# Shaping a minibinder for mannitol-specific phosphotransferase enzyme IIA

The target is the mannitol-specific phosphotransferase enzyme IIA component from Actinomycetes.

Target sequence: MRDGLLDPRAVLLHESAADRDAAIRRCGQALVDVGAVAPSYVEAMLERERTISTYVGEGVAIPHGTAASKEDVERDAICVVRFPGGVDWDGEPVTLCVGIAAAGDGHVPLLAALADILLDPDRARTLREATEVSQVIKELS

Starting binder sequence: MSEEEELKEIIDRKKMYEIMRLITQITALLDEKGENMKEIDKIKKESKKEYKKNPEKLENFIKELNEIKEKVLSQ

A model of the two together, with the target as the first chain:
Amino acid sequence: MRDGLLDPRAVLLHESAADRDAAIRRCGQALVDVGAVAPSYVEAMLERERTISTYVGEGVAIPHGTAASKEDVERDAICVVRFPGGVDWDGEPVTLCVGIAAAGDGHVPLLAALADILLDPDRARTLREATEVSQVIKELS
Amino acid sequence: MSEEEELKEIIDRKKMYEIMRLITQITALLDEKGENMKEIDKIKKESKKEYKKNPEKLENFIKELNEIKEKVLSQ
Repeated sequence: MRDGLLDPRAVLLHESAADRDAAIRRCGQALVDVGAVAPSYVEAMLERERTISTYVGEGVAIPHGTAASKEDVERDAICVVRFPGGVDWDGEPVTLCVGIAAAGDGHVPLLAALADILLDPDRARTLREATEVSQVIKELS
Repeated sequence: MSEEEELKEIIDRKKMYEIMRLITQITALLDEKGENMKEIDKIKKESKKEYKKNPEKLENFIKELNEIKEKVLSQ
């Protein structure tokens, strides 16, 4: 994983959201707050979820914008937002969201690399069980 | 549960992970090209159903998805 993709301010371990859209907006706002994306990217993330869910299994989703929204991305970035109480994702409880922003041609490779990490049972367990922001940064750096 | 049963569950889960990984890659490519995702969505739903019912069929989904990925990459 590339250095600098995950700002410590975008690691939020104790969030709650009323529904899937709220969870996606929380991820998008984390990316906005660190200066990685324009606010319009959040709407693109909601649009992208509607085509085919970004749920990847085992309580994990990877919200991201459409390819058309890459102009809203100032730099490649991710956020890690945990929802310990679970968020309903079409009947599946999601406890871990990794929000993704990719500028330019980096979109497909970044999604593939993150999917590899998040679907590895040991690495995903580390991300689900981390109690400190530094543990998440270390796992993804 | 026996060691054999635990190993089978691990193997089946890893196959399901590979299916989801391929789906993620293909949908990113299709989105980039502006193409619809109906075929991939159908495969996603079917693989989830078969995972619980007929996990021996998971390898067929992996083969199908790899063929689709090759096609999308070749345009």

Every structure here is modeled, so each effect on binding is a prediction, not a measurement.

## Along the binder's two helices

What is the predicted effect of Met16Phe on binding? Neutral. In the binder's first helix, neither methionine nor phenylalanine makes steady contact with the target here, so the ring apparently has nothing to engage. The starting design remains the parent sequence, the best so far, which changes only when a step improves on it.

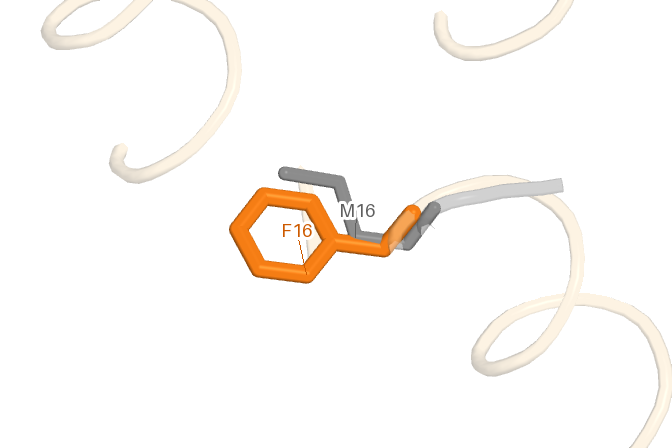
Met16Phe, with the old side chain gray and the new one orange; target residues, blue in these close-ups, are too distant to appear here. In every panel, a dashed line is a polar contact in that particular model; the text goes by what most predictions agree on, which may be fewer bonds.

Is predicted binding gained or reduced with Lys44Ile? Reduced. Lys44, in the second helix, lies against the target's Ile52 and hydrogen-bonds to the backbone of Ser53 and Tyr55. Isoleucine cannot make those bonds, a likely cost, though the variant has no reliable modeled placement to inspect.

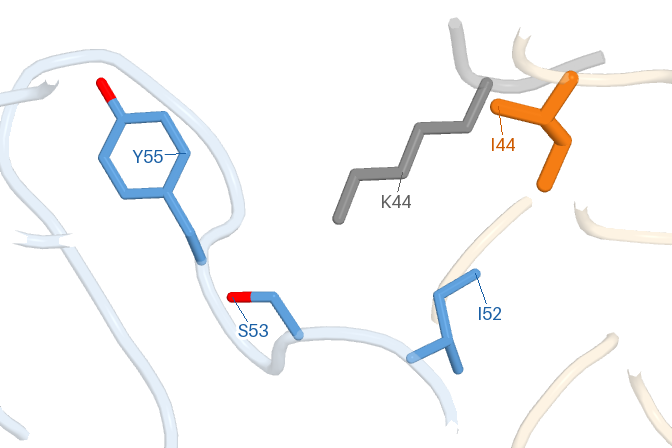
Lys44Ile overlaid on the parent's pose, with target residues Ile52, Ser53 and Tyr55.

Is the Arg13Glu variant expected to bind more strongly than the parent sequence? No, more weakly. Arg13, in the first helix, only grazes the target's Glu58, but glutamate puts one negative charge near another. Repulsion probably outweighs a new contact between binder Met37 and target Thr51.

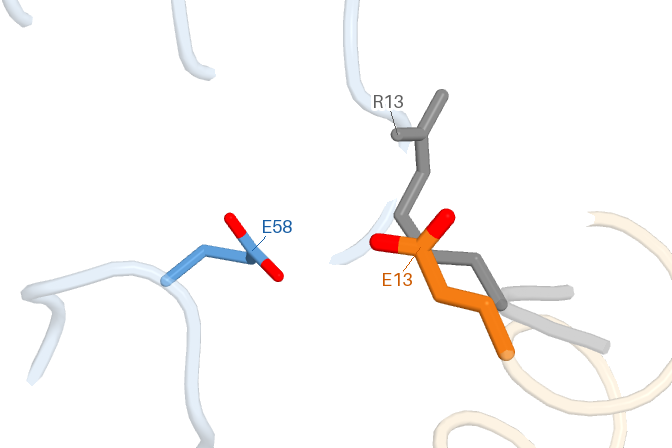
Arg13Glu beside the target's Glu58.

Is modeled binding diminished in the Glu32Asn variant? No, it is about the same. Glu32, late in the first helix, sits near the like-charged Asp105 of the target. Asparagine removes that pairing and just brushes target Ala67, so the repulsion does not seem to be limiting.

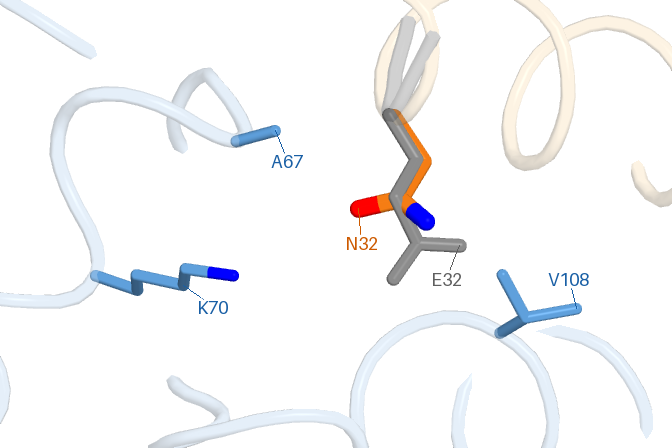
Glu32Asn with target residues Ala67, Lys70 and Val108.

## The first helix from its middle onward, and neighboring Ile40

What does Thr24Met do to predicted binding? Very little. Thr24, midway along the first helix, lightly touches a hydrophobic patch of the target: Val56, Ile62, Leu111 and Ala115. Methionine settles against Val56 and Ile62 alone, and the cost of ordering its flexible chain may cancel the benefit.

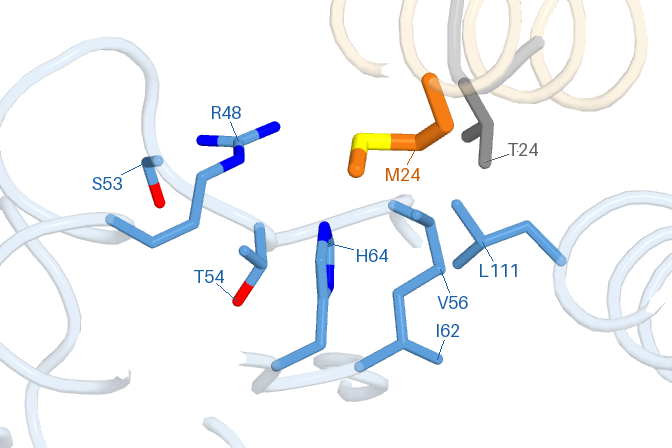
Thr24Met among target residues including Val56, Ile62 and Leu111.

Does Thr24Tyr gain or lose binding in the model? It loses. Threonine's light contacts give way to a complex that cannot be placed with confidence. A rigid ring may simply be too bulky for this patch.

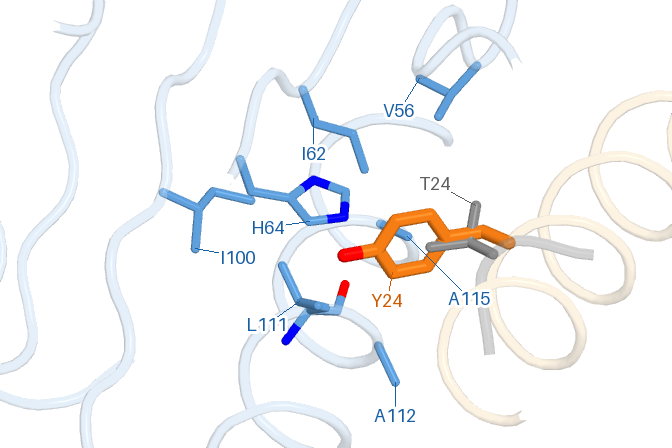
Thr24Tyr with target residues including Val56, Ile62, Leu111 and Ala115.

Is Ile40Thr predicted to make a stronger binder than the parent sequence? No, a weaker one. Ile40, in the second helix, only skims the target's Ile52, and the threonine variant's position is uncertain. So light a contact hardly explains the loss; perhaps isoleucine also supports the binder's own fold.

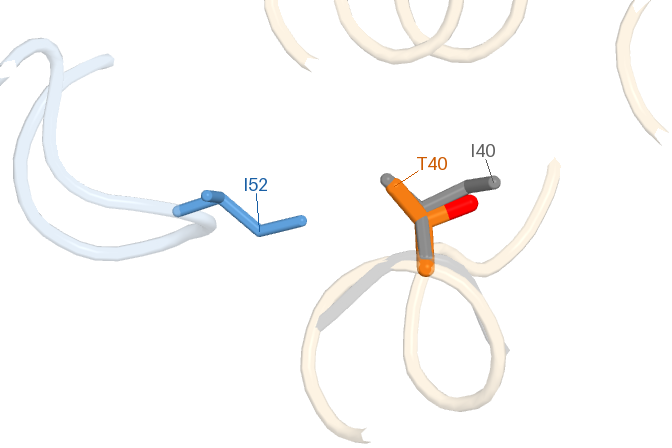
Ile40Thr near the target's Ile52.

Is predicted binding diminished in the Thr24Gln variant? Yes, diminished. Where threonine skimmed the hydrophobic patch, glutamine rests on target Val56 and hydrogen-bonds to Arg48 and the Ser53 backbone. Binder Arg13 and Ile40 gain contact with target Glu58 and Ile52, respectively, but binder Gln25 leaves target Ala112, and binder Ala28 and Leu29 leave target Val108. The new hydrogen bonds seem to come at the price of more useful packing.

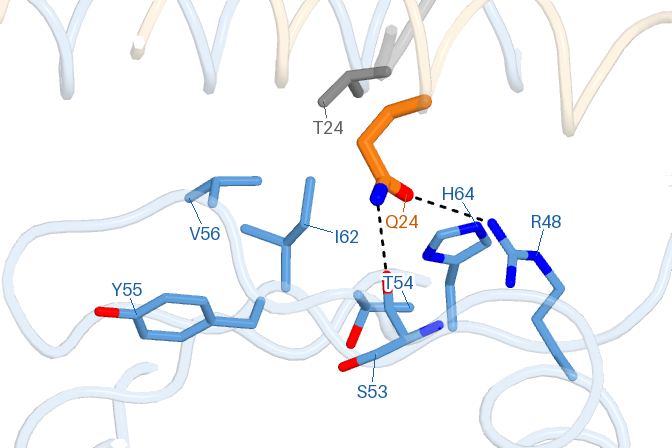
Thr24Gln with target residues including Arg48, Ser53 and Val56.

What is the computed effect of Asp31Tyr on binding? Strongly negative. Asp31, late in the first helix, nestles against the target's Thr66 and Ala67 and hydrogen-bonds to the Ala67 backbone. The variant finds no dependable binding arrangement, plausibly because a large ring cannot reproduce that short, close fit.

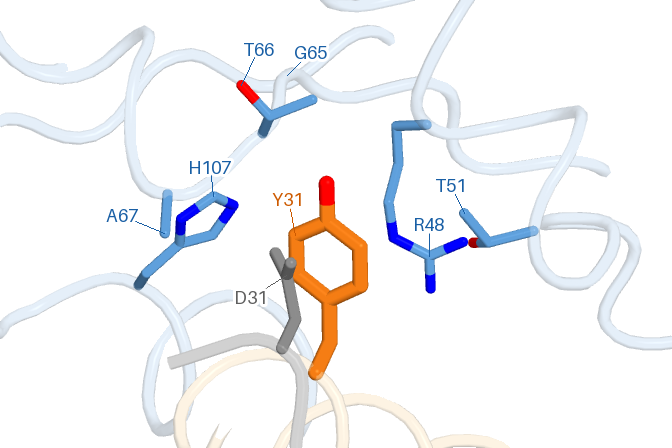
Asp31Tyr with target residues including Thr66, Ala67 and His107.

Is binding predicted to be gained or reduced with Glu32Gly? Greatly reduced. Glycine removes the negative charge near target Asp105, yet the model can no longer dock the binder convincingly. Asparagine removed the same charge harmlessly, so the likelier cause is glycine's flexibility loosening the end of the helix.

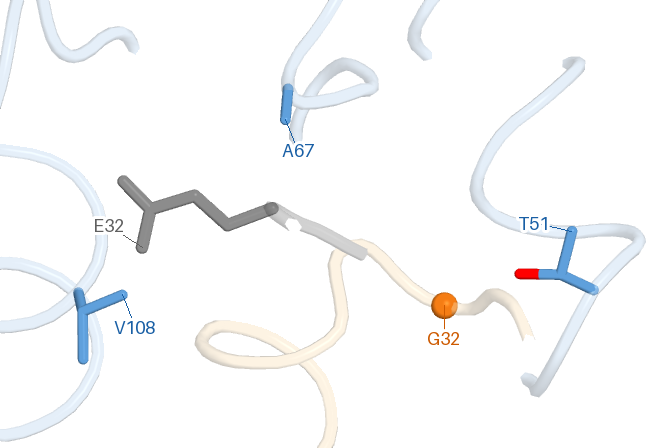
Glu32Gly overlaid on the parent's pose, with target residues Thr51, Ala67 and Val108.

Is the Thr24Val variant a stronger predicted binder than the parent sequence? Yes, stronger. Valine keeps threonine's branched shape but swaps its hydroxyl for a methyl group, and glancing contacts become firm packing with target Ile62, Leu111 and Ala115. Set beside methionine, tyrosine and glutamine, this suggests that the patch prefers something both compact and nonpolar. Val24 joins the parent sequence.

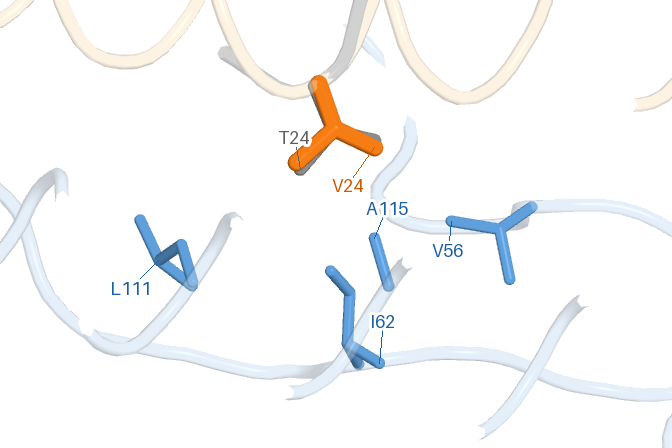
Thr24Val with target residues Val56, Ile62, Leu111 and Ala115.

## The second helix and the target-facing side of the first

Does Asp41Glu diminish modeled binding? No, it is essentially undiminished. Both acids lie against the target's Ile52 from the second helix. The extra methylene keeps the charge and finds no new partner, and Asp41 stays.

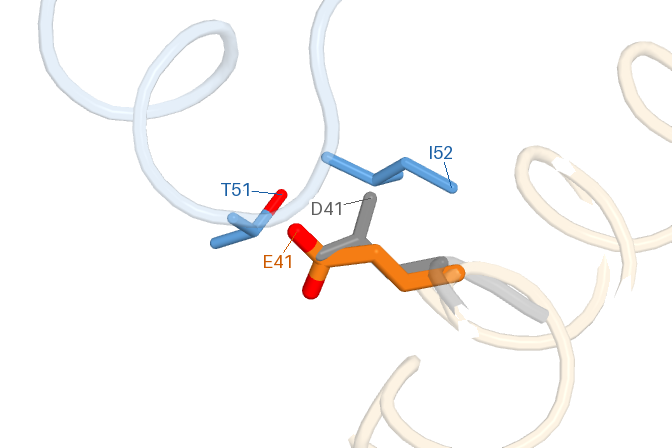
Asp41Glu beside target residues Thr51 and Ile52.

How does Ala28Arg affect predicted binding? Very badly. Ala28, in the first helix, sits directly against the target's Val108, and with arginine no trustworthy complex emerges. A long, charged side chain probably cannot fit where a methyl group meets a nonpolar surface.

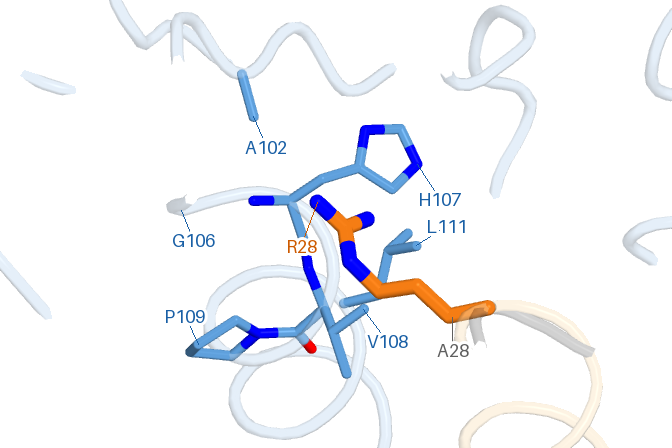
Ala28Arg overlaid on the parent's pose, with target residues including His107, Val108 and Leu111.

Is computed binding gained or reduced with Tyr17Arg? Gained. Tyr17, in the first helix, rests against the target's Glu58, Leu119 and Pro121. Arginine keeps the packing with the latter two, while adding a salt bridge to Glu58 and a hydrogen bond to the Leu119 backbone. Binder Arg13 now pairs with Glu58 too. Positive charge appears to suit this spot, in keeping with the Arg13Glu step, and Arg17 is carried forward with Val24.

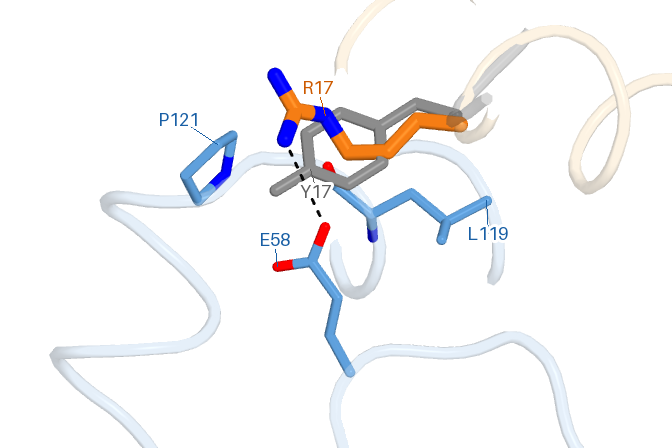
Tyr17Arg with target residues Glu58, Leu119 and Pro121.

Is the Lys44His variant expected to outbind the parent sequence? No, it is weaker. Histidine scarcely reaches target Ile52 and loses lysine's hydrogen bonds to the Ser53 and Tyr55 backbone. Together with the isoleucine result, this suggests a need for both length and a hydrogen-bond donor at the tip.

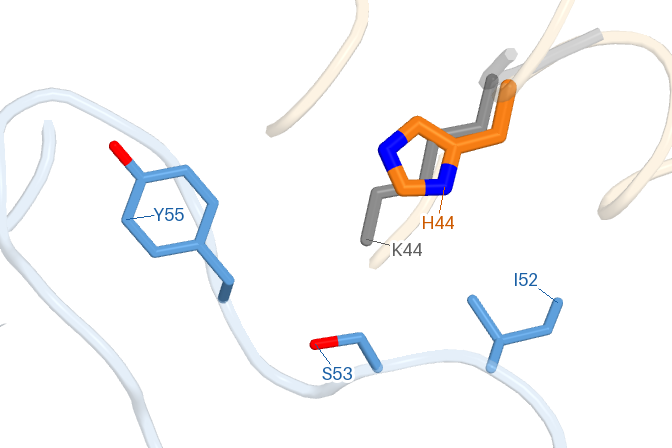
Lys44His with target residues Ile52, Ser53 and Tyr55.

With Arg17 now present, is predicted binding diminished by Asp41Glu? No, again it is about level. Glutamate meets target Ile52 as aspartate does. Binder Gln25 loses its contact with target Ala112 at no evident cost, and the parent sequence keeps Asp41.

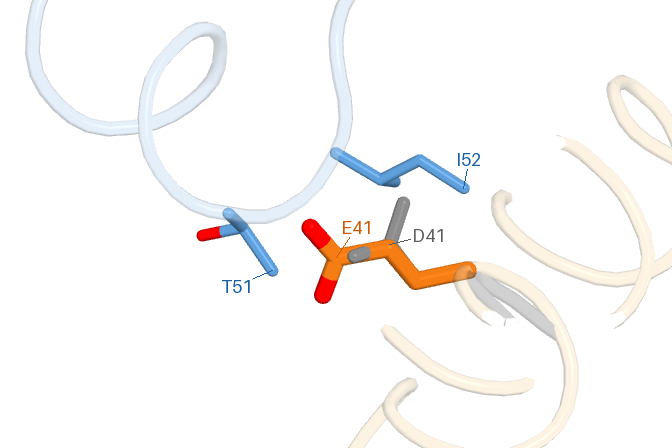
Asp41Glu in the Arg17 background, beside target residues Thr51 and Ile52.

What is the predicted effect of Gln25Tyr on binding? Positive. Gln25, in the first helix, leans on target Ala112, whereas tyrosine lies against Val108, and binder Arg21 gains packing with target Leu119. The ring probably covers more nonpolar surface around Val108, which binder Ala28 and Leu29 already touch. Tyr25 is kept.

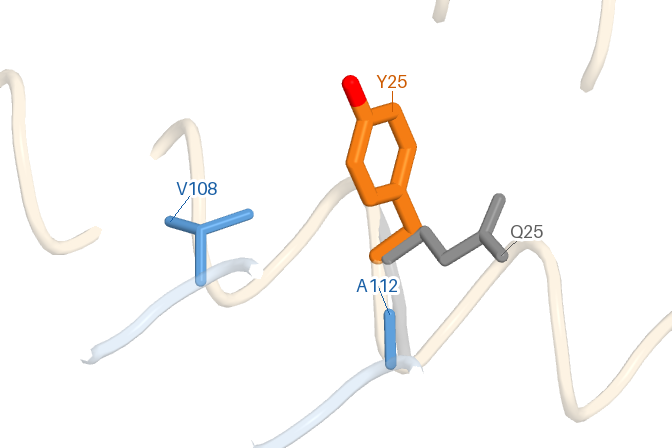
Gln25Tyr with target residues Val108 and Ala112.

## The whole interface

The best design overall carries Tyr17Arg + Thr24Val + Gln25Tyr. Its predicted binding is far better than the starting design's, and its interface is modeled with confidence.

Final binder sequence: MSEEEELKEIIDRKKMREIMRLIVYITALLDEKGENMKEIDKIKKESKKEYKKNPEKLENFIKELNEIKEKVLSQ

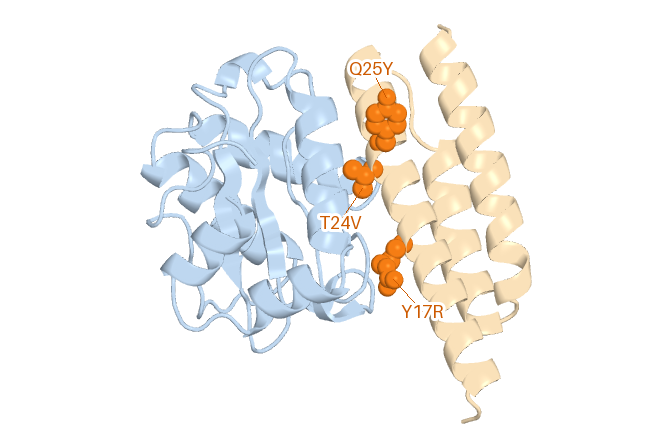
The final complex, with the target pale blue, the binder pale orange and the mutated side chains as orange spheres.

So what does this target want from a binder? Along the middle of the first helix, the predictions favor nonpolar side chains sized to the space available. Compact Val24 fits the target's Ile62, Leu111 and Ala115, while aromatic Tyr25, small Ala28 and Leu29 gather around its Val108. Binder Met20 adds packing with target Val56 and Leu119, though it was never varied.

On either side, the models favor well-placed charges and hydrogen bonds. Binder Arg13 and Arg17 pair with target Glu58, and short Asp31 bonds to the target's Ala67 backbone. Binder Lys44 reaches the backbone of target Ser53 and Tyr55 while joining Ile40 and Asp41 around the target's Ile52. Binder Arg21 and Lys48, also never varied, form salt bridges with target Asp116 and Glu92, respectively. Binder Glu32 ends up paired with target Lys70, although it remains near Asp105.

The predictions argue against an acid at binder position 13, a bulky ring or polar amide at 24, threonine at 40, and shorter replacements for Lys44. The steepest predicted losses come from large side chains at 28 or 31 and from glycine at 32, so they favor keeping that stretch of helix close-fitting and stable.